# Tuning a nanobody against an acylphosphatase

The target was the acylphosphatase from Methanolobus: MQDVNTNAEAHASATILVSGRVQGVYFRKFTVDNATELGLTGFAKNLPDGRVEVVAEGKRADIEKLLGLLGEGPSHAAVKDLDVNWSSYSGKFTDFRIHR

The starting binder was a nanobody (VHH): QVQLQESGGGLVQAGGSLRLSCAASGSVTSSDLMGWYRQAPGKQREFVAISLDTVANPAGSVKGRFTISRDNAKNTVYLQMNSLEPEDTAVYYCNVNAGTGRYWGQGTQVTVSA

The site spanned a helix and a strand of the target. On the helix side, the binder's CDR2 residues I50 and L52 lay against target L67 and E64. Along the strand, binder Y37, Q44, N97 and R102 made polar contacts with target residues from K80 to V84. Binder F47 reached both elements, and binder L33 rested on target V84 and W86.

Numbering is sequential along each chain, rather than by an antibody scheme. All structures and effects came from computing and comparing predicted interfaces, and none was measured. Each step mutated the best design so far, called the template.

## 1. L52→D

The binder mutation L52→D ranked far worse than the start. Leucine had leaned on target E64, and the variant could not be placed reliably. Aspartate probably removed useful nonpolar surface while bringing a negative charge next to that glutamate.

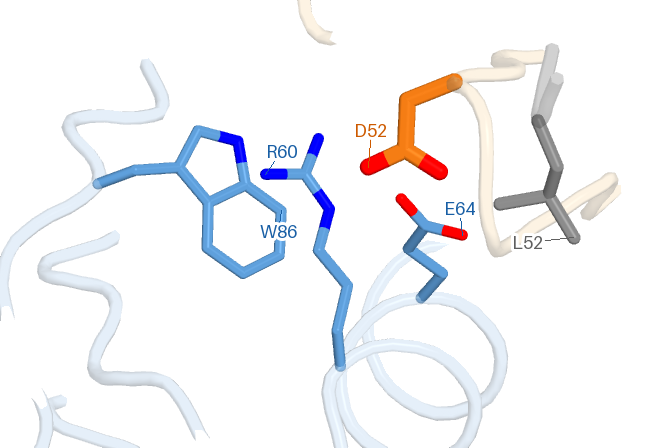
L52→D laid onto the template's pose near target R60, E64 and W86, with the old side chain gray, the new one orange and target residues blue. Only one of the repeated predictions is pictured each time, with dashes for its possible hydrogen bonds; some don't hold up in repeat predictions, and the text doesn't count them.

## 2. S31→T, L33→F, L52→A, R102→N

Together, S31→T, L33→F, L52→A and R102→N were predicted to destabilize the complex severely. All four positions had touched the target, with R102 forming a salt bridge to target D81. No dependable pose emerged, and the loss could not be assigned to one mutation.

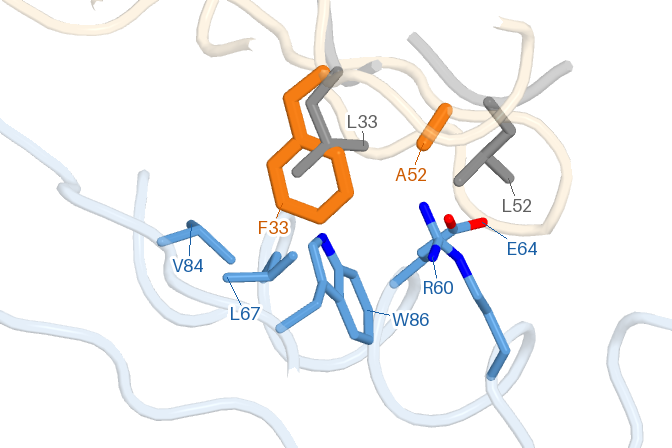
L33→F and L52→A overlaid on the template's pose, with target E64, L67, V84 and W86.

## 3. R102→Y

The predicted effect of R102→Y was strongly negative. This CDR3 arginine had paired with target D81, hydrogen-bonded to the backbone of target L82 and lain against target D83. With tyrosine, the binder's placement became uncertain. A neutral ring presumably could not replace a flexible, positive side chain beside two aspartates.

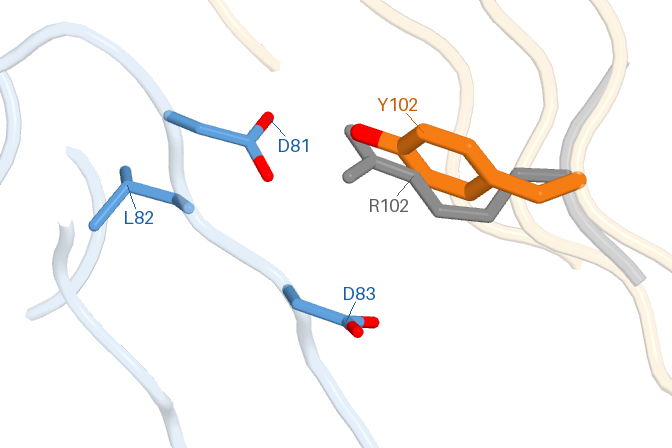
R102→Y overlaid on the template's pose beside target D81, L82 and D83.

## 4. D53→P

D53→P was expected to enhance affinity, and the variant became the template. The CDR2 aspartate had made no lasting contact, whereas proline settled against target E64 as the pose shifted. Removing a negative charge near the glutamate may have helped, as may stiffening the loop.

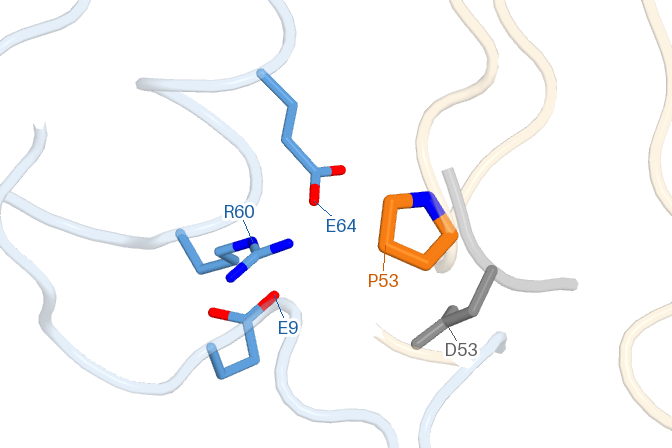
D53→P with target E9, R60 and E64.

## 5. L33→S, I50→V, P53→L, T54→P

The combination of L33→S, I50→V, P53→L and T54→P ranked far below the template. Binder P53 and T54 had both engaged target E64, the latter through a hydrogen bond, while I50 and, faintly, L33 had met target L67. Without a trustworthy pose for the variant, the contacts could not show which change mattered.

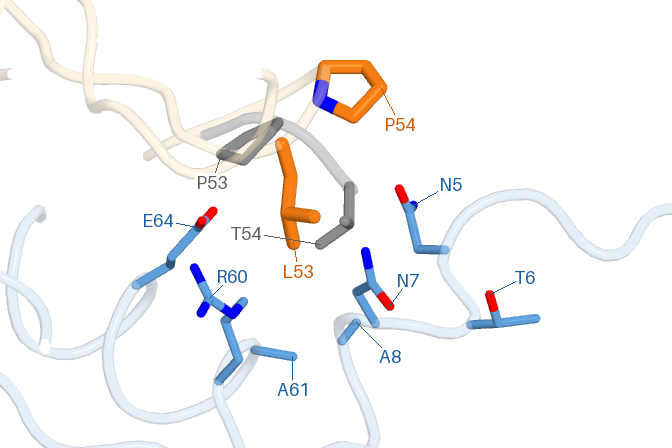
P53→L and T54→P near target N7, R60, A61 and E64.

## 6. T54→V

T54→V was expected to reduce affinity. Valine touched target E64 and K65 but lost threonine's hydrogen bond to E64, and binder F47 parted from target L82. Since the two side chains are nearly the same shape, the comparison suggested that the hydroxyl was the useful feature.

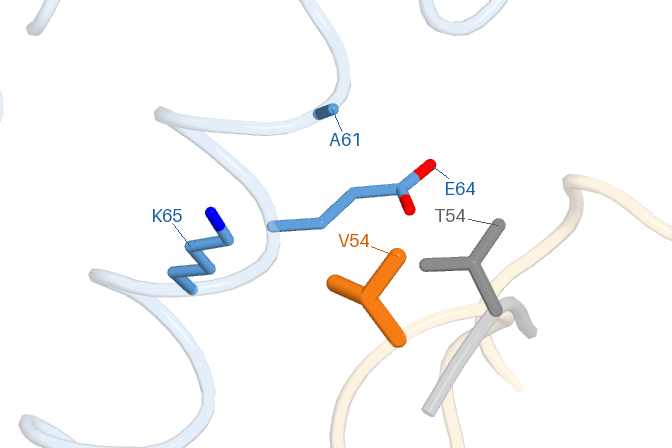
T54→V near target A61, E64 and K65, with the old binder laid onto the new pose.

## 7. N97→Y

For N97→Y, in CDR3, the predicted effect was negative. Tyrosine kept asparagine's hydrogen bond to the backbone of target V84, added one to that of target L82 and reached target D83. Binder R102, however, lost its own contact with D83, so the ring may have crowded a more valuable neighbor.

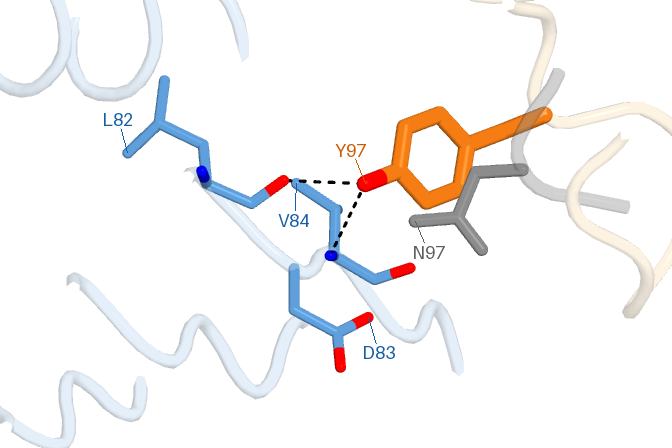
N97→Y beside target L82, D83 and V84.

## 8. S31→E, I50→V, L52→V, R102→N

A large drop in affinity was predicted for S31→E, I50→V, L52→V and R102→N. The set shortened two side chains facing target L67 and E64 and removed the charge paired with target D81. No convincing pose remained. Losing the arginine was a plausible contributor, given step 3, but was not isolated here.

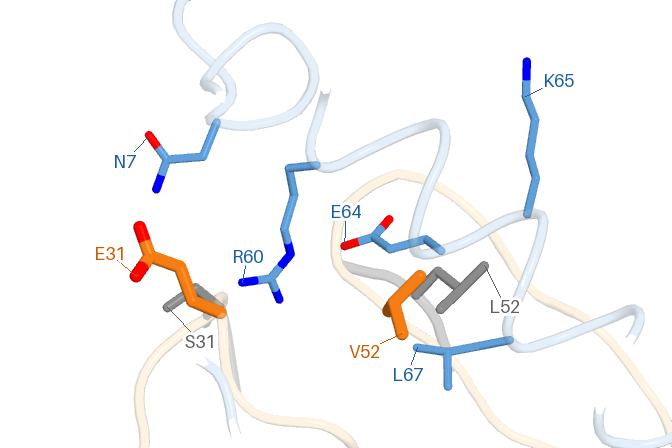
S31→E and L52→V overlaid on the template's pose, with target N7, R60, E64 and L67.

## 9. I50→Y

I50→Y ranked worse than the template. Tyrosine preserved isoleucine's contact with target L67 and also met target G68, hydrogen-bonding to its backbone. Meanwhile, binder P53 came away from target E64. The bulkier residue may have disturbed the way CDR2 sat on the helix.

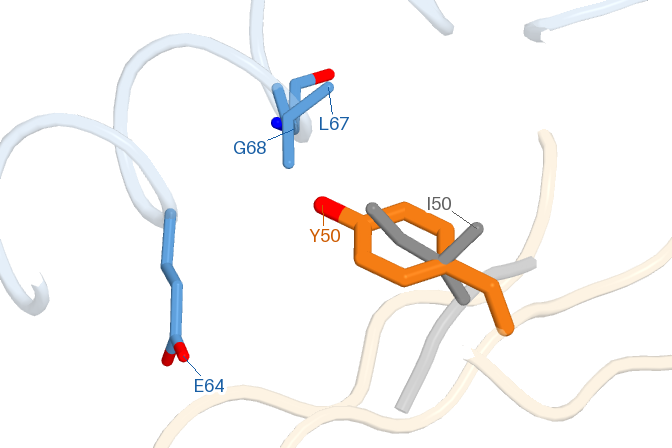
I50→Y with target E64, L67 and G68.

## 10. L33→Y, I50→T, T54→I, R102→D

Introducing L33→Y, I50→T, T54→I and R102→D was predicted to destabilize the complex greatly. The hydroxyl that had bonded to target E64 was gone, and an acid replaced the arginine beside target D81 and D83. Either could have hurt, as could the two changes near target L67, but the modelled placement was too uncertain to tell.

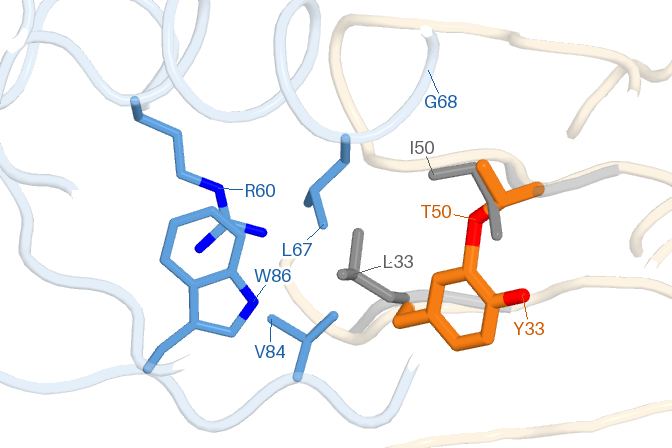
L33→Y and I50→T overlaid on the template's pose near target L67, G68, V84 and W86.

## 11. L52→Y

With L52→Y, affinity was expected to fall. Leucine had contacted only target E64, while tyrosine extended to target L67 and W86, hydrogen-bonding to the latter. As in step 9, binder P53 lost its contact with target E64, again suggesting that a large ring gained contacts at the expense of the loop's fit.

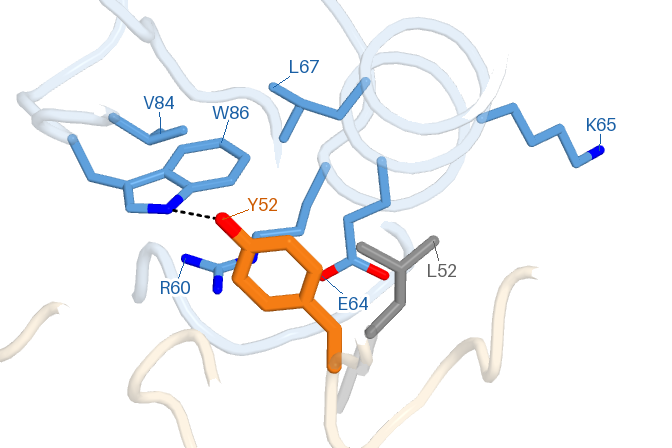
L52→Y among target E64, L67 and W86.

## 12. L33→F

On its own, L33→F had a negative predicted effect. The CDR1 leucine had only grazed target L67 and V84, whereas phenylalanine pressed against target L82 and V84. Binder S31 gained a contact with target T6, and binder I50 lost one with target L67. These exchanges did not clearly explain the result.

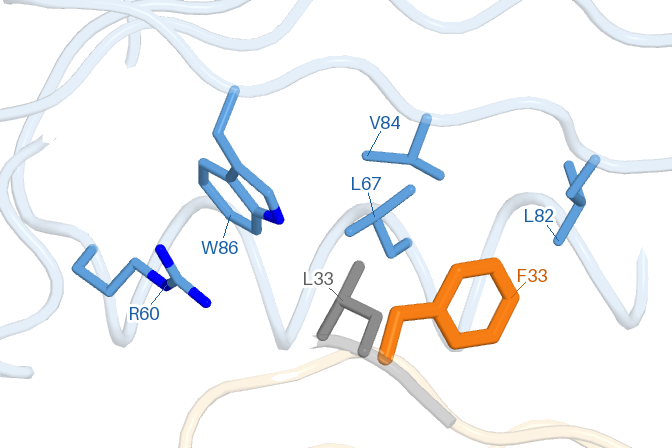
L33→F with target L67, L82, V84 and W86.

## 13. S31→L

S31→L ranked far better and was carried forward as the template. The backbone at this CDR1 position kept its hydrogen bond to target R60, and the longer side chain reached target N7. Elsewhere, binder F47 gained a backbone-to-backbone hydrogen bond with target V79, and binder T54 nestled against target A61 and E64, although binder I50 left target L67. Leucine may thus have improved the seating of the whole binder.

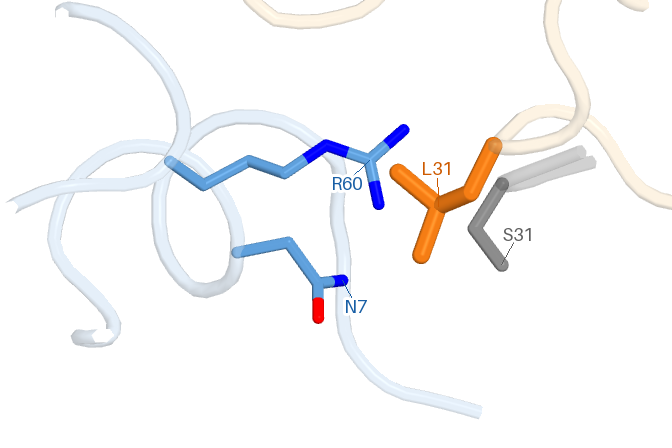
S31→L beside target N7 and R60.

## 14. L31→Q, P53→R, T54→H, V55→I

The joint predicted effect of L31→Q, P53→R, T54→H and V55→I was sharply negative. In a shifted pose, R53 formed a salt bridge with target E64 but also approached the like charge of target R60. H54 kept none of threonine's contacts, including its hydrogen bonds to E64. Binder Q31 met target T6 instead of N7, and binder I55 lay against target E64 and K65. Repulsion and lost hydrogen bonds were both plausible causes.

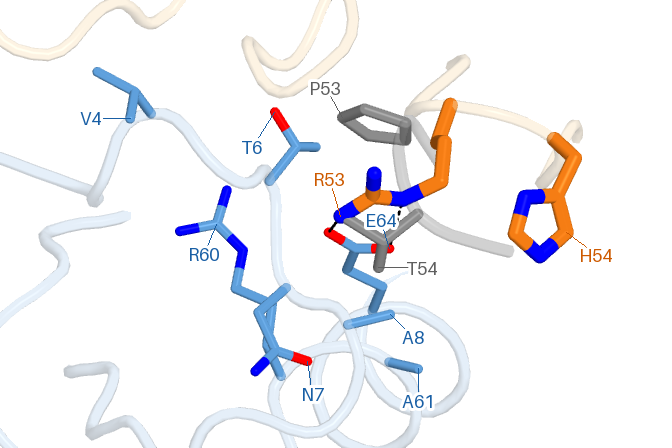
P53→R and T54→H with target N7, R60, A61 and E64.

## 15. L33→I, A56→Q, P58→A, N97→Q

L33→I, A56→Q, P58→A and N97→Q were predicted to stabilize the complex, and all four entered the template. Glutamine at 97 hydrogen-bonded to the backbones of target L82 and V84, where asparagine had reached only V84. Unlike tyrosine in step 7, it did so with binder R102 still against target D83.

I33 kept target V84 but gave up L67 and W86, A58 just brushed target E72, and Q56 had no persistent partner. Binder F47, L52 and V55 gained contacts with target K80, L67 and E64, respectively, while binder T54 lost some packing. No single mutation could be credited.

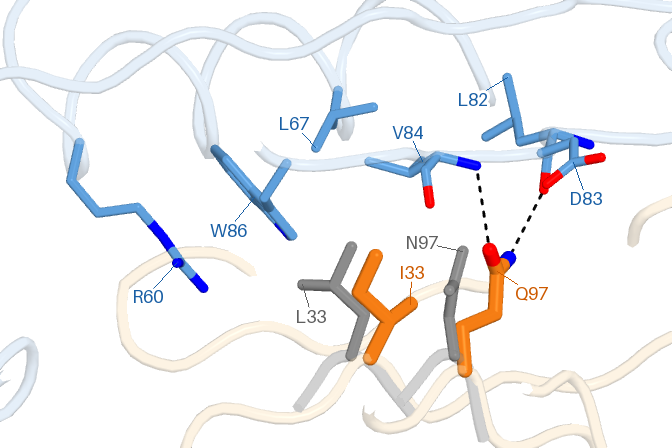
L33→I and N97→Q near target L67, L82, D83, V84 and W86.

## 16. I50→V, V55→K, N57→H, R102→N

The variant carrying I50→V, V55→K, N57→H and R102→N ranked worse. It adopted a different pose, in which N102 hydrogen-bonded to target E9, D62 and K65, away from the strand that arginine had held. V50 met target K65, K55 bonded to target N34, and H57 stayed by target G68. The new contacts apparently did not make up for the old arrangement.

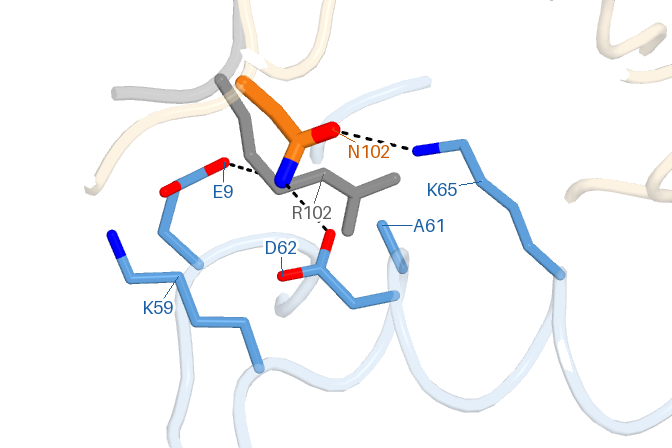
R102→N near target E9, D62 and K65, with the old binder laid onto the new pose.

## 17. N57→Y

N57→Y was expected to reduce affinity substantially. The CDR2 asparagine had hydrogen-bonded to target E72 and to the backbone of target G68. Tyrosine covered target G68, G71 and E72 but bonded only to the backbone of E72. Although binder R102 gained a salt bridge with target D83, binder Y37 and F47 lost their hydrogen bonds to the target strand's backbone. The ring may have levered the framework out of position.

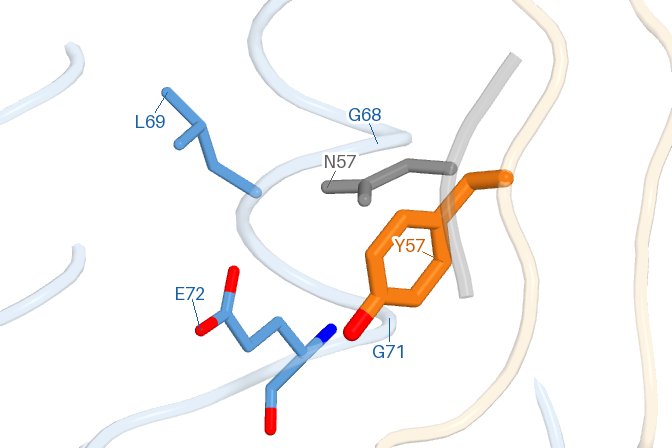
N57→Y with target G68, L69, G71 and E72.

## The final design and what the target wants

The best design came from step 15 and ranked far better than the start: QVQLQESGGGLVQAGGSLRLSCAASGSVTSLDIMGWYRQAPGKQREFVAISLPTVQNAAGSVKGRFTISRDNAKNTVYLQMNSLEPEDTAVYYCNVQAGTGRYWGQGTQVTVSA

It carried S31→L, L33→I, D53→P, A56→Q, P58→A and N97→Q, and its interface was predicted with confidence.

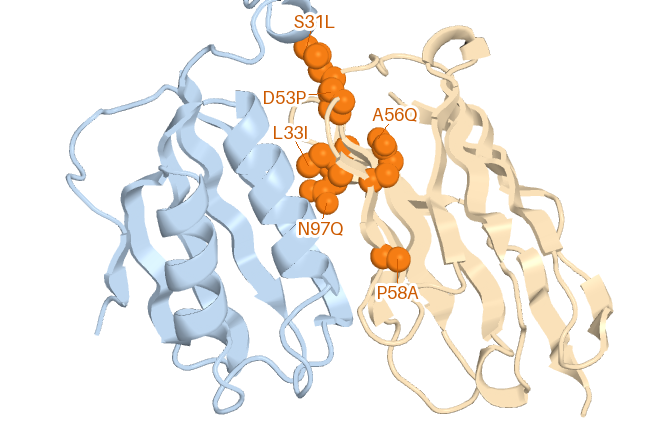
The final complex, with the target pale blue, the binder pale orange and the side chains that differ from the start shown as orange spheres.

Along the target strand, the predictions favored hydrogen bonds and complementary charge. This meant arginine at binder position 102, facing target D81 and D83, and an amide at 97 to reach the backbone. Framework residues Y37, Q44 and F47 also held this edge, although they were never varied.

Along the target helix, the predictions favored compact binder side chains: leucine at 52, proline at 53 and a hydroxyl at 54 around target E64, with asparagine at 57 for target G68 and E72. In CDR1, they favored leucine at 31 and a medium-sized aliphatic residue at 33.

The choices to avoid, by the same predictions, were acids at binder positions 52 and 53, loss of R102, and aromatic rings at 33, 50, 52, 57 and 97. Those rings made new local contacts, but each cost a contact elsewhere and lowered the expected affinity.